Researcher: The target is a GK1464-like domain-containing protein from Priestia, or possibly one domain of it: MEYVKRETAISELTHHMDDILNKYNLQGVSVYEEEGEGNHYYLGYTVKKDDHVFMLNRPYIKDKDGKLAVEKQEWTVQGNEGETNGYTSLEDAFQKIDEIIH

The starting binder is a nanobody of 120 residues: QLQLVETGGGLVKPGGSLRLSCVVSGFTISVLIEAWVRQAPGKELEWVSDISETFPNTYYADSVKGRFTISTDNAKNTLYLQMSSLKPEDTAVYYCARLGVYRLRLVWYWGQGTQVTVSS

This is the structural model for those sequences.
């Protein structure tokens, strides 16, 4: 596991926002973060596509110094109807989003 | 305990104007979308307008375009709906709503509503 500063992890996600916005034809994208229980941490994107809003987040582990490491290389998709997990790529996660919208 | 409180409703003659306000109190959440939703007597909820700093699109229902303007004052945590050229058909309870995140879930928070009555 590679631990990085929170700001570094957020900067990595932010760096890809324009590509994600254009590739998946989104009306908007923003970086999302939230502390979980214990030392769990969640980073990812909040996205708007058509009239729907989704969160795509990836689990991290926080150490005692507040640094973050990716816990699992998977995405969770959350919408108003609930969540699904286990997507090993953003492409797979957005494929699920497209199924929900259509 | 997050609370959304609407003010500014009332009785107004056709052609009149009102400004609705929605103030958030309690703990601060990350707000994604802010909206006004109305329900006329005996009708289903109608999505009137929404706005977001996170997503640059502003939405208006066709029935209110050109007459209503949604806006925010982030310094005051306040959402506004400026209503002009009011019609009897605008008579409804108006609710403010905010989409935020609670315990890793997208959650809509609702106010209690404010009555707007447009009548001669």

Numbering runs sequentially along each chain, with no antibody scheme. How does the nanobody sit?

Modeller: Every structure and binding effect here is computed, not measured. The binding loops lie against the target's strands. In CDR1, the binder's L32 rests on target T46. In CDR2, F55 lies across target G28, T46, V47, K48 and V53. In CDR3, L99 meets target V53, V101 meets target Y32 and M55, and L106 covers target V53, F54, M55 and G79. Binder R103 and L104 form backbone hydrogen bonds to target E34, and L104 also bonds to target Q78 while leaning on E34 and Y42.

Researcher: Binder S30, in CDR1, has no lasting contact with the target. Say we engineer in S30I. Gain, loss, or no real change in predicted binding?

Modeller: A predicted gain. I30 reaches target Y32, and the likely benefit is a nonpolar side chain covering an aromatic ring that the small, polar serine leaves alone. This mutant becomes the reference, the design that further mutations are made on and compared with.

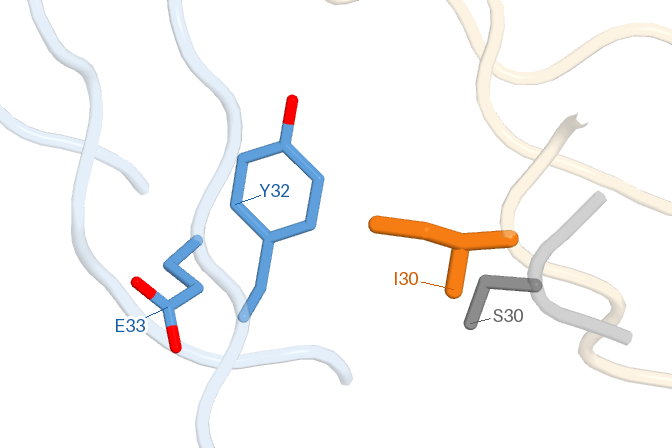
S30I beside target Y32 and E33, with the old side chain gray, the new one orange and target residues blue. Dashes in these pictures mark polar contacts in a single prediction; the text counts only contacts that most of the models share.

Researcher: Binder L106 lies against target V53, F54, M55 and G79. True or false: with L106T, the binder is no longer expected to bind as well as the reference.

Modeller: True, it is predicted to bind far less well. The mutant has no reliable placement, so its contacts are unknown. Threonine is shorter and carries a hydroxyl, probably a poor match for this largely nonpolar patch. L106 stays.

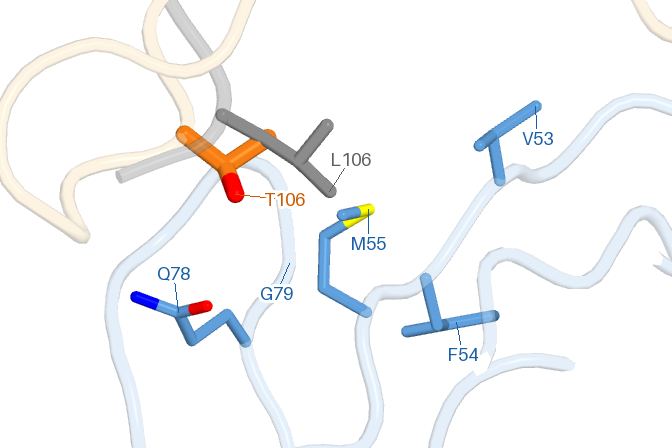
L106T with target V53, F54, M55, Q78 and G79.

Researcher: Binder F55 spans target G28, T46, V47, K48 and V53. How should F55I rank against the reference in predicted binding?

Modeller: Below the reference, and how it would dock is uncertain. Isoleucine is still hydrophobic, so I infer that the breadth of the flat ring matters for covering these strands.

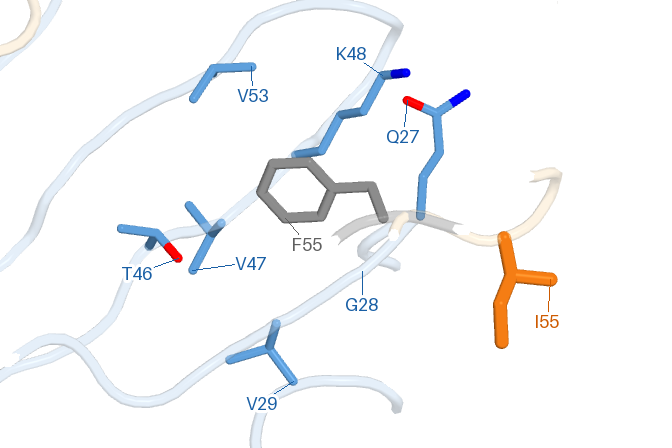
F55I, laid onto the reference pose, with target G28, T46, V47, K48 and V53.

Researcher: Binder I33, in CDR1, only grazes target V53. Would I33W be expected to bind more weakly than the reference, or more strongly?

Modeller: Far more weakly, by the prediction, with no dependable bound arrangement. Tryptophan's bulky rings may not fit here. Light contact need not mean there is room to fill.

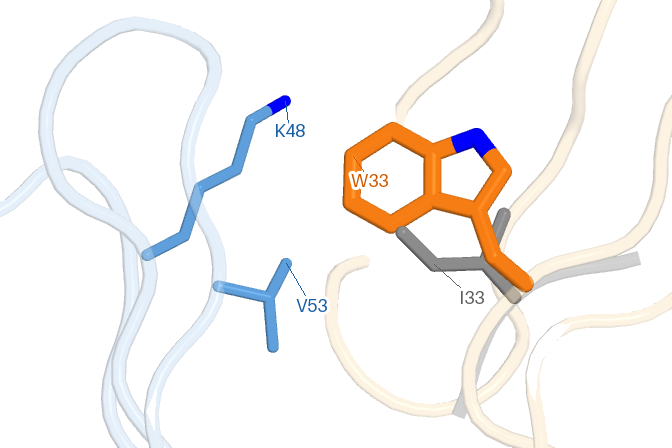
I33W with target K48 and V53.

Researcher: Back to binder F55, over target G28, T46, V47, K48 and V53. Claim: F55L is predicted to bind better than the reference. Agree or disagree?

Modeller: Disagree; modelled binding is much worse, and no convincing pose emerges. Leucine and isoleucine branch differently, yet neither replaces phenylalanine, which suggests that this surface favors the larger aromatic side chain. F55 stays.

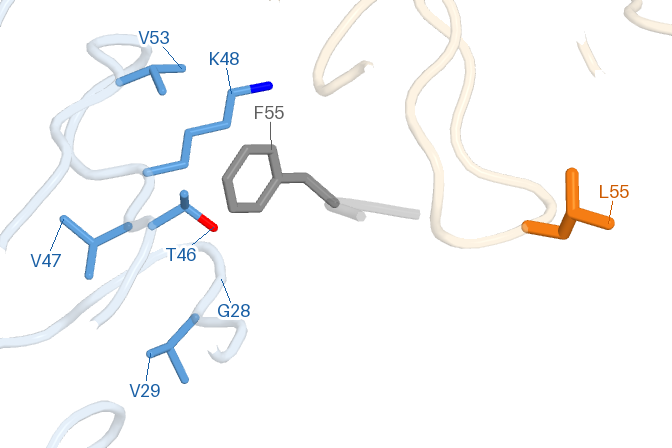
F55L, laid onto the reference pose, with target G28, V29, T46, V47, K48 and V53.

Researcher: Binder W108, in CDR3, just brushes N80 in a target loop. Tell me what W108S does to predicted affinity.

Modeller: It lowers it. S108 makes no persistent target contact. Elsewhere, binder I33 settles against target K48 and V53, and binder D50 forms a salt bridge with K48, but binder F55 and L99 both lose V53. The tryptophan may help hold the loops in position despite touching so little of the target. It stays.

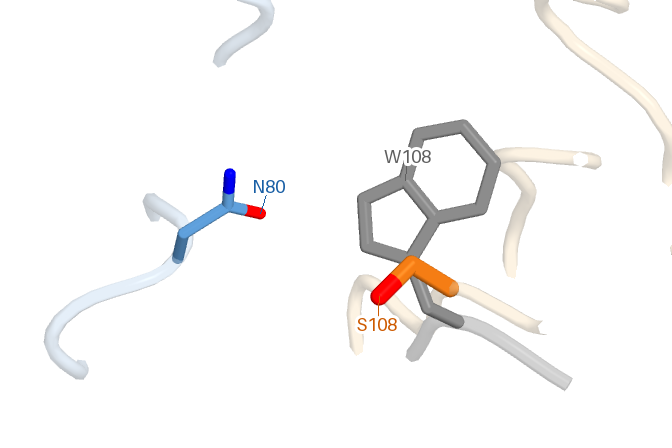
W108S with target N80.

Researcher: Binder V101, in CDR3, sits against target Y32 and M55. Say we introduce V101I. Gain, loss, or no real change?

Modeller: A large gain in predicted binding. I101 touches the same Y32 and M55, while binder L106 gives up its contact with M55. The contact partners alone don't explain so large an effect, though the extra carbon may fill the space between the ring and the methionine more snugly. V101I joins S30I in the reference.

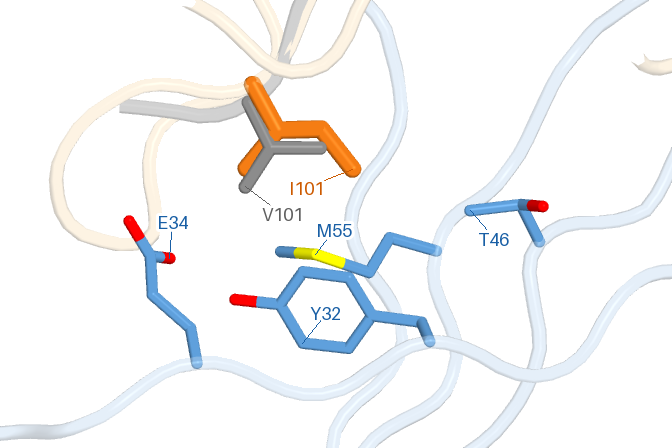
V101I with target Y32, E34, T46 and M55.

Researcher: Binder L106 now touches target V53, F54, Q78 and G79, with a backbone hydrogen bond to Q78. True or false: L106D leaves predicted binding short of the reference.

Modeller: True, far short, and the mutant cannot be placed with confidence. Burying aspartate would strip water from a charged group, probably with little compensation on this surface.

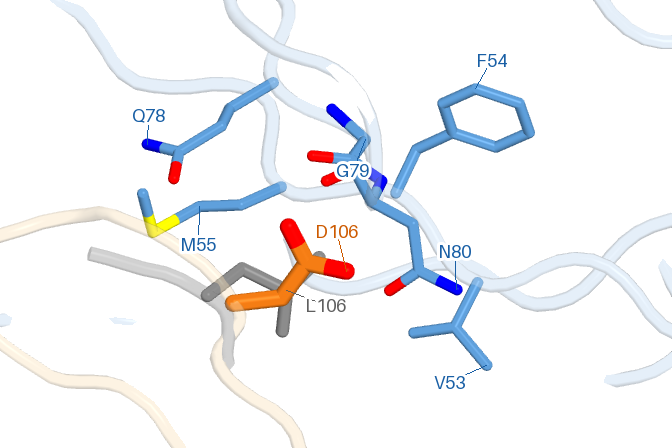
L106D, laid onto the reference pose, with target V53, F54, M55, Q78, G79 and N80.

Researcher: Binder N57, in CDR2, makes glancing contact with target Q27. Where should N57S rank against the reference?

Modeller: About level in predicted binding. S57 skims target K48 instead. Both small polar residues seem to contribute little, and the reference keeps N57.

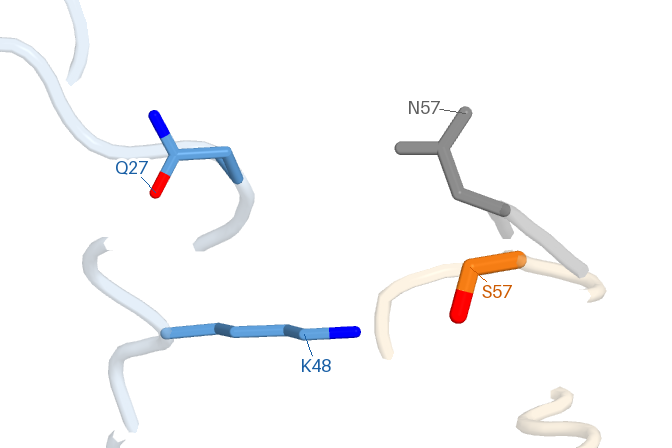
N57S with target Q27 and K48.

Researcher: Binder L32, in CDR1, rests on target T46. Would L32T make modelled binding weaker or stronger?

Modeller: Much weaker, most likely, and the prediction offers no trustworthy pose. The shorter, more polar threonine may fail to cover T46, which binder F55 also touches. L32 stays.

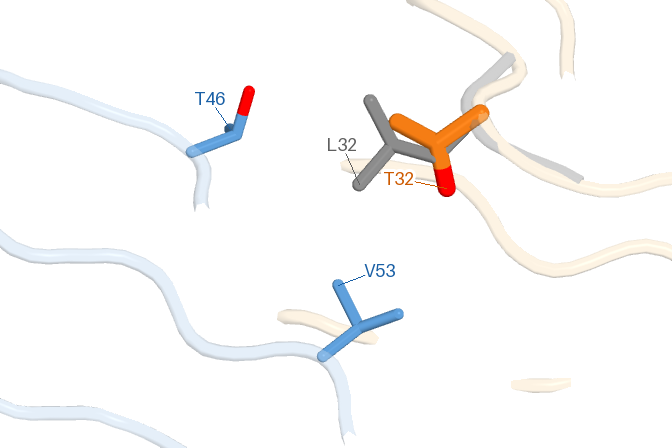
L32T, laid onto the reference pose, with target T46 and V53.

Researcher: Binder L104, in CDR3, leans on target E34 and Y42 and has backbone hydrogen bonds to E34 and Q78. Claim: L104T is predicted to bind better than the reference. Agree or disagree?

Modeller: Agree, computed binding improves. T104 keeps the backbone bonds and the Y42 contact but no longer presses against E34. Next door, binder R105 gains a salt bridge with target E83. A smaller, polar side chain may suit the neighborhood of the acidic E34, and may let the loop adjust to form that bridge. L104T is carried forward.

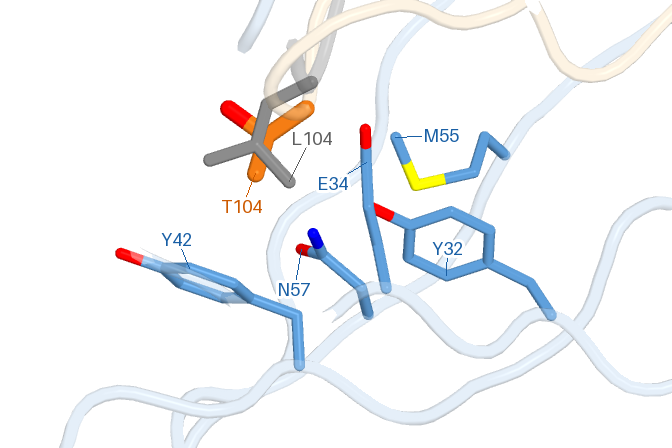
L104T with target Y32, E34, Y42, M55 and N57.

Researcher: Binder Y102, in CDR3, has only faint contact with target E34. Tell me what Y102G does to predicted affinity.

Modeller: It lowers it sharply, leaving the binding geometry unresolved. That faint contact doesn't account for the loss. Glycine removes the side chain and frees the backbone, so it may loosen the stretch that presents binder I101, R103 and T104. Y102 stays.

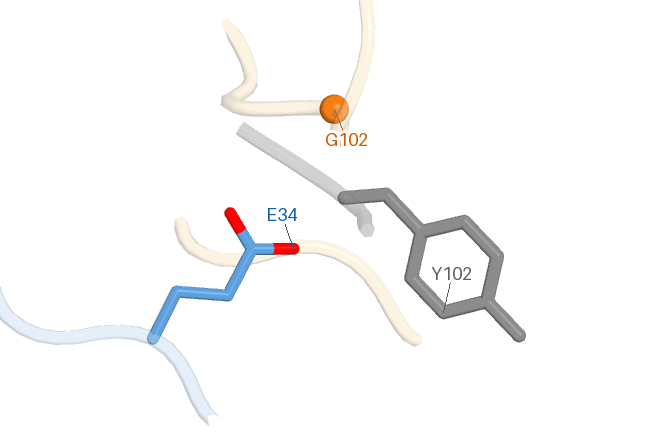
Y102G with target E34.

Researcher: Binder I101 contacts target Y32 and M55. Suppose we make I101Y. Gain, loss, or no real change?

Modeller: A large predicted loss, with no credible docking arrangement. Since isoleucine ranks far above both valine and tyrosine, the site seems to have room for a little more hydrocarbon, but not for a large ring tipped with a hydroxyl. I101 stays.

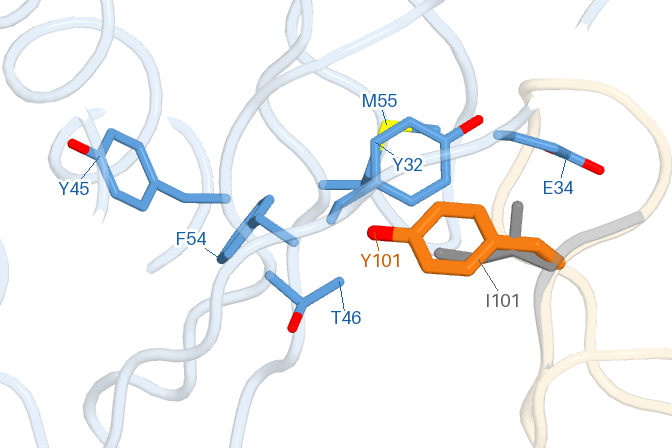
I101Y, laid onto the reference pose, with target Y32, E34, Y45, T46, F54 and M55.

Researcher: Binder R105, in CDR3, forms the salt bridge with target E83. True or false: with R105H, the binder is expected to hold the target less well than the reference does.

Modeller: True, far less well in the prediction. H105 lies against target Q78 instead, the nanobody shifts, and binder I30 comes away from target Y32. Histidine is shorter and mostly neutral, so it probably cannot supply the charge pairing that helps orient the binder. R105 stays.

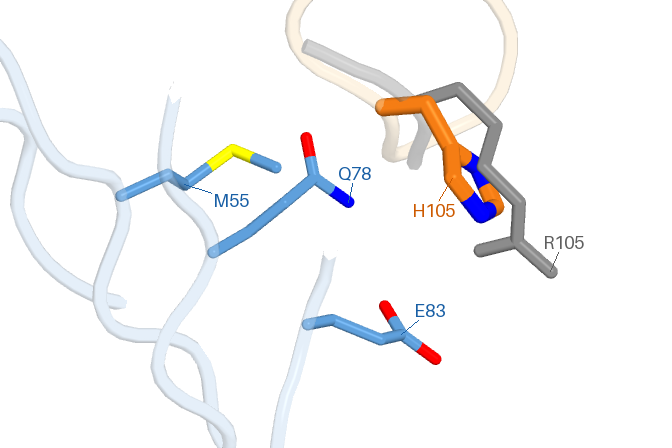
R105H with target M55, Q78 and E83.

Researcher: Binder L99, in CDR3, meets target V53. How should L99I rank against the reference?

Modeller: Below it in predicted binding. I99 still meets V53. Binder I33 gains contact with target K48 and V53, and binder W47 with target D51. However, binder I30 loses target Y32, F55 loses target V53, and R103 loses its backbone bond to target E34. Branching closer to the backbone may nudge CDR3 and disturb the wider fit. L99 stays.

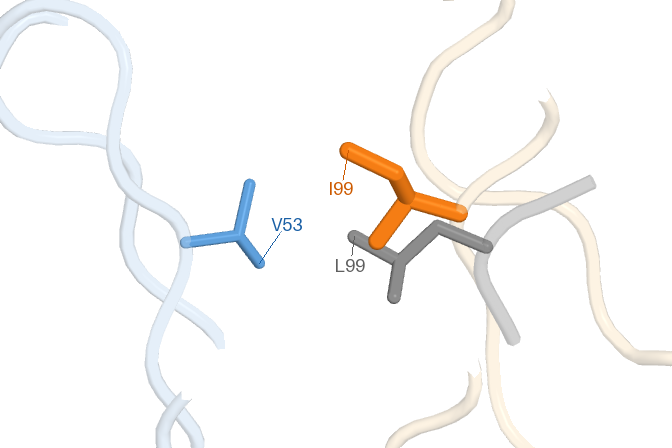
L99I with target V53.

Researcher: Binder L106 now lies on target F54, Q78 and G79, keeping its backbone bond to Q78. Would L106R be predicted to bind more weakly or more strongly?

Modeller: Far more weakly, most likely, and its position on the target is undetermined. Arginine is long and charged. With threonine and aspartate also faring badly, the simplest reading is that this site prefers a nonpolar side chain of about leucine's size.

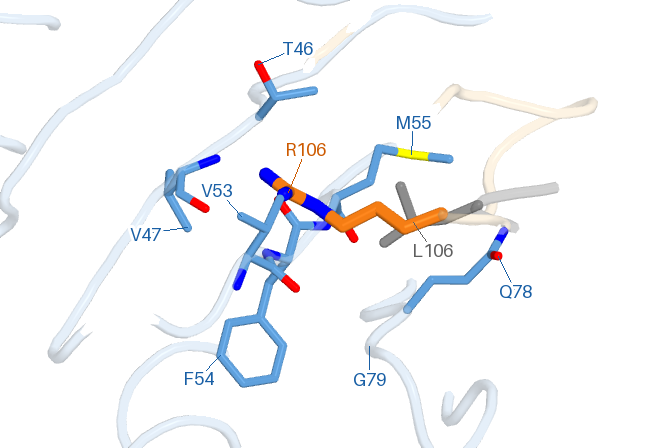
L106R, laid onto the reference pose, with target V53, F54, M55, Q78 and G79.

Researcher: Which design ranks best overall?

Modeller: The one carrying S30I, V101I and L104T. It is predicted to bind far better than the start, and its interface is modelled with confidence. Its sequence is: QLQLVETGGGLVKPGGSLRLSCVVSGFTIIVLIEAWVRQAPGKELEWVSDISETFPNTYYADSVKGRFTISTDNAKNTLYLQMSSLKPEDTAVYYCARLGIYRTRLVWYWGQGTQVTVSS

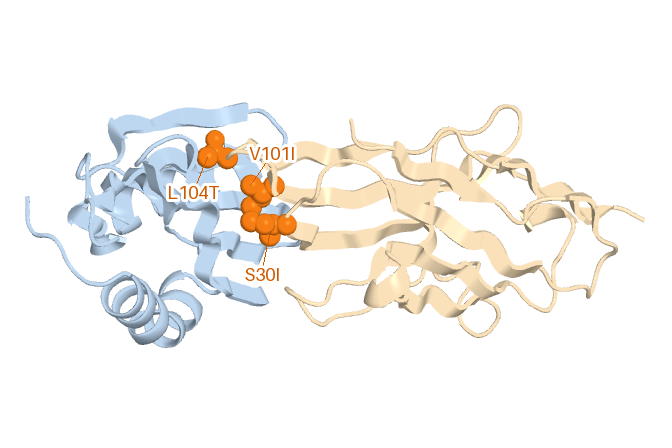
The whole final complex, with the target pale blue, the binder pale orange and the side chains changed by S30I, V101I and L104T as orange spheres.

Researcher: What does this target want from a binder?

Modeller: The predictions favor closely fitted nonpolar side chains across its strands. That means isoleucine at binder positions 30 and 101 against target Y32, with I101 also reaching M55. It means leucine at 32 on target T46, at 99 on target V53, and at 106 on target F54, Q78 and G79, along with phenylalanine at 55 over the patch around target T46 and V53. On the polar side, they favor backbone hydrogen bonds from CDR3 to target E34 and Q78, threonine at 104 beside target Y42, and arginine at 105 paired with target E83.

They disfavor polar or charged replacements at binder 106, threonine at 32, large rings at 33 or 101, histidine at 105, and losing the ring at 55. Even exchanging leucine for isoleucine at 99 has a predicted cost. Light contact is also a poor guide to what can be trimmed: binder N57 tolerates serine, but the predictions favor keeping the aromatic side chains of Y102 and W108.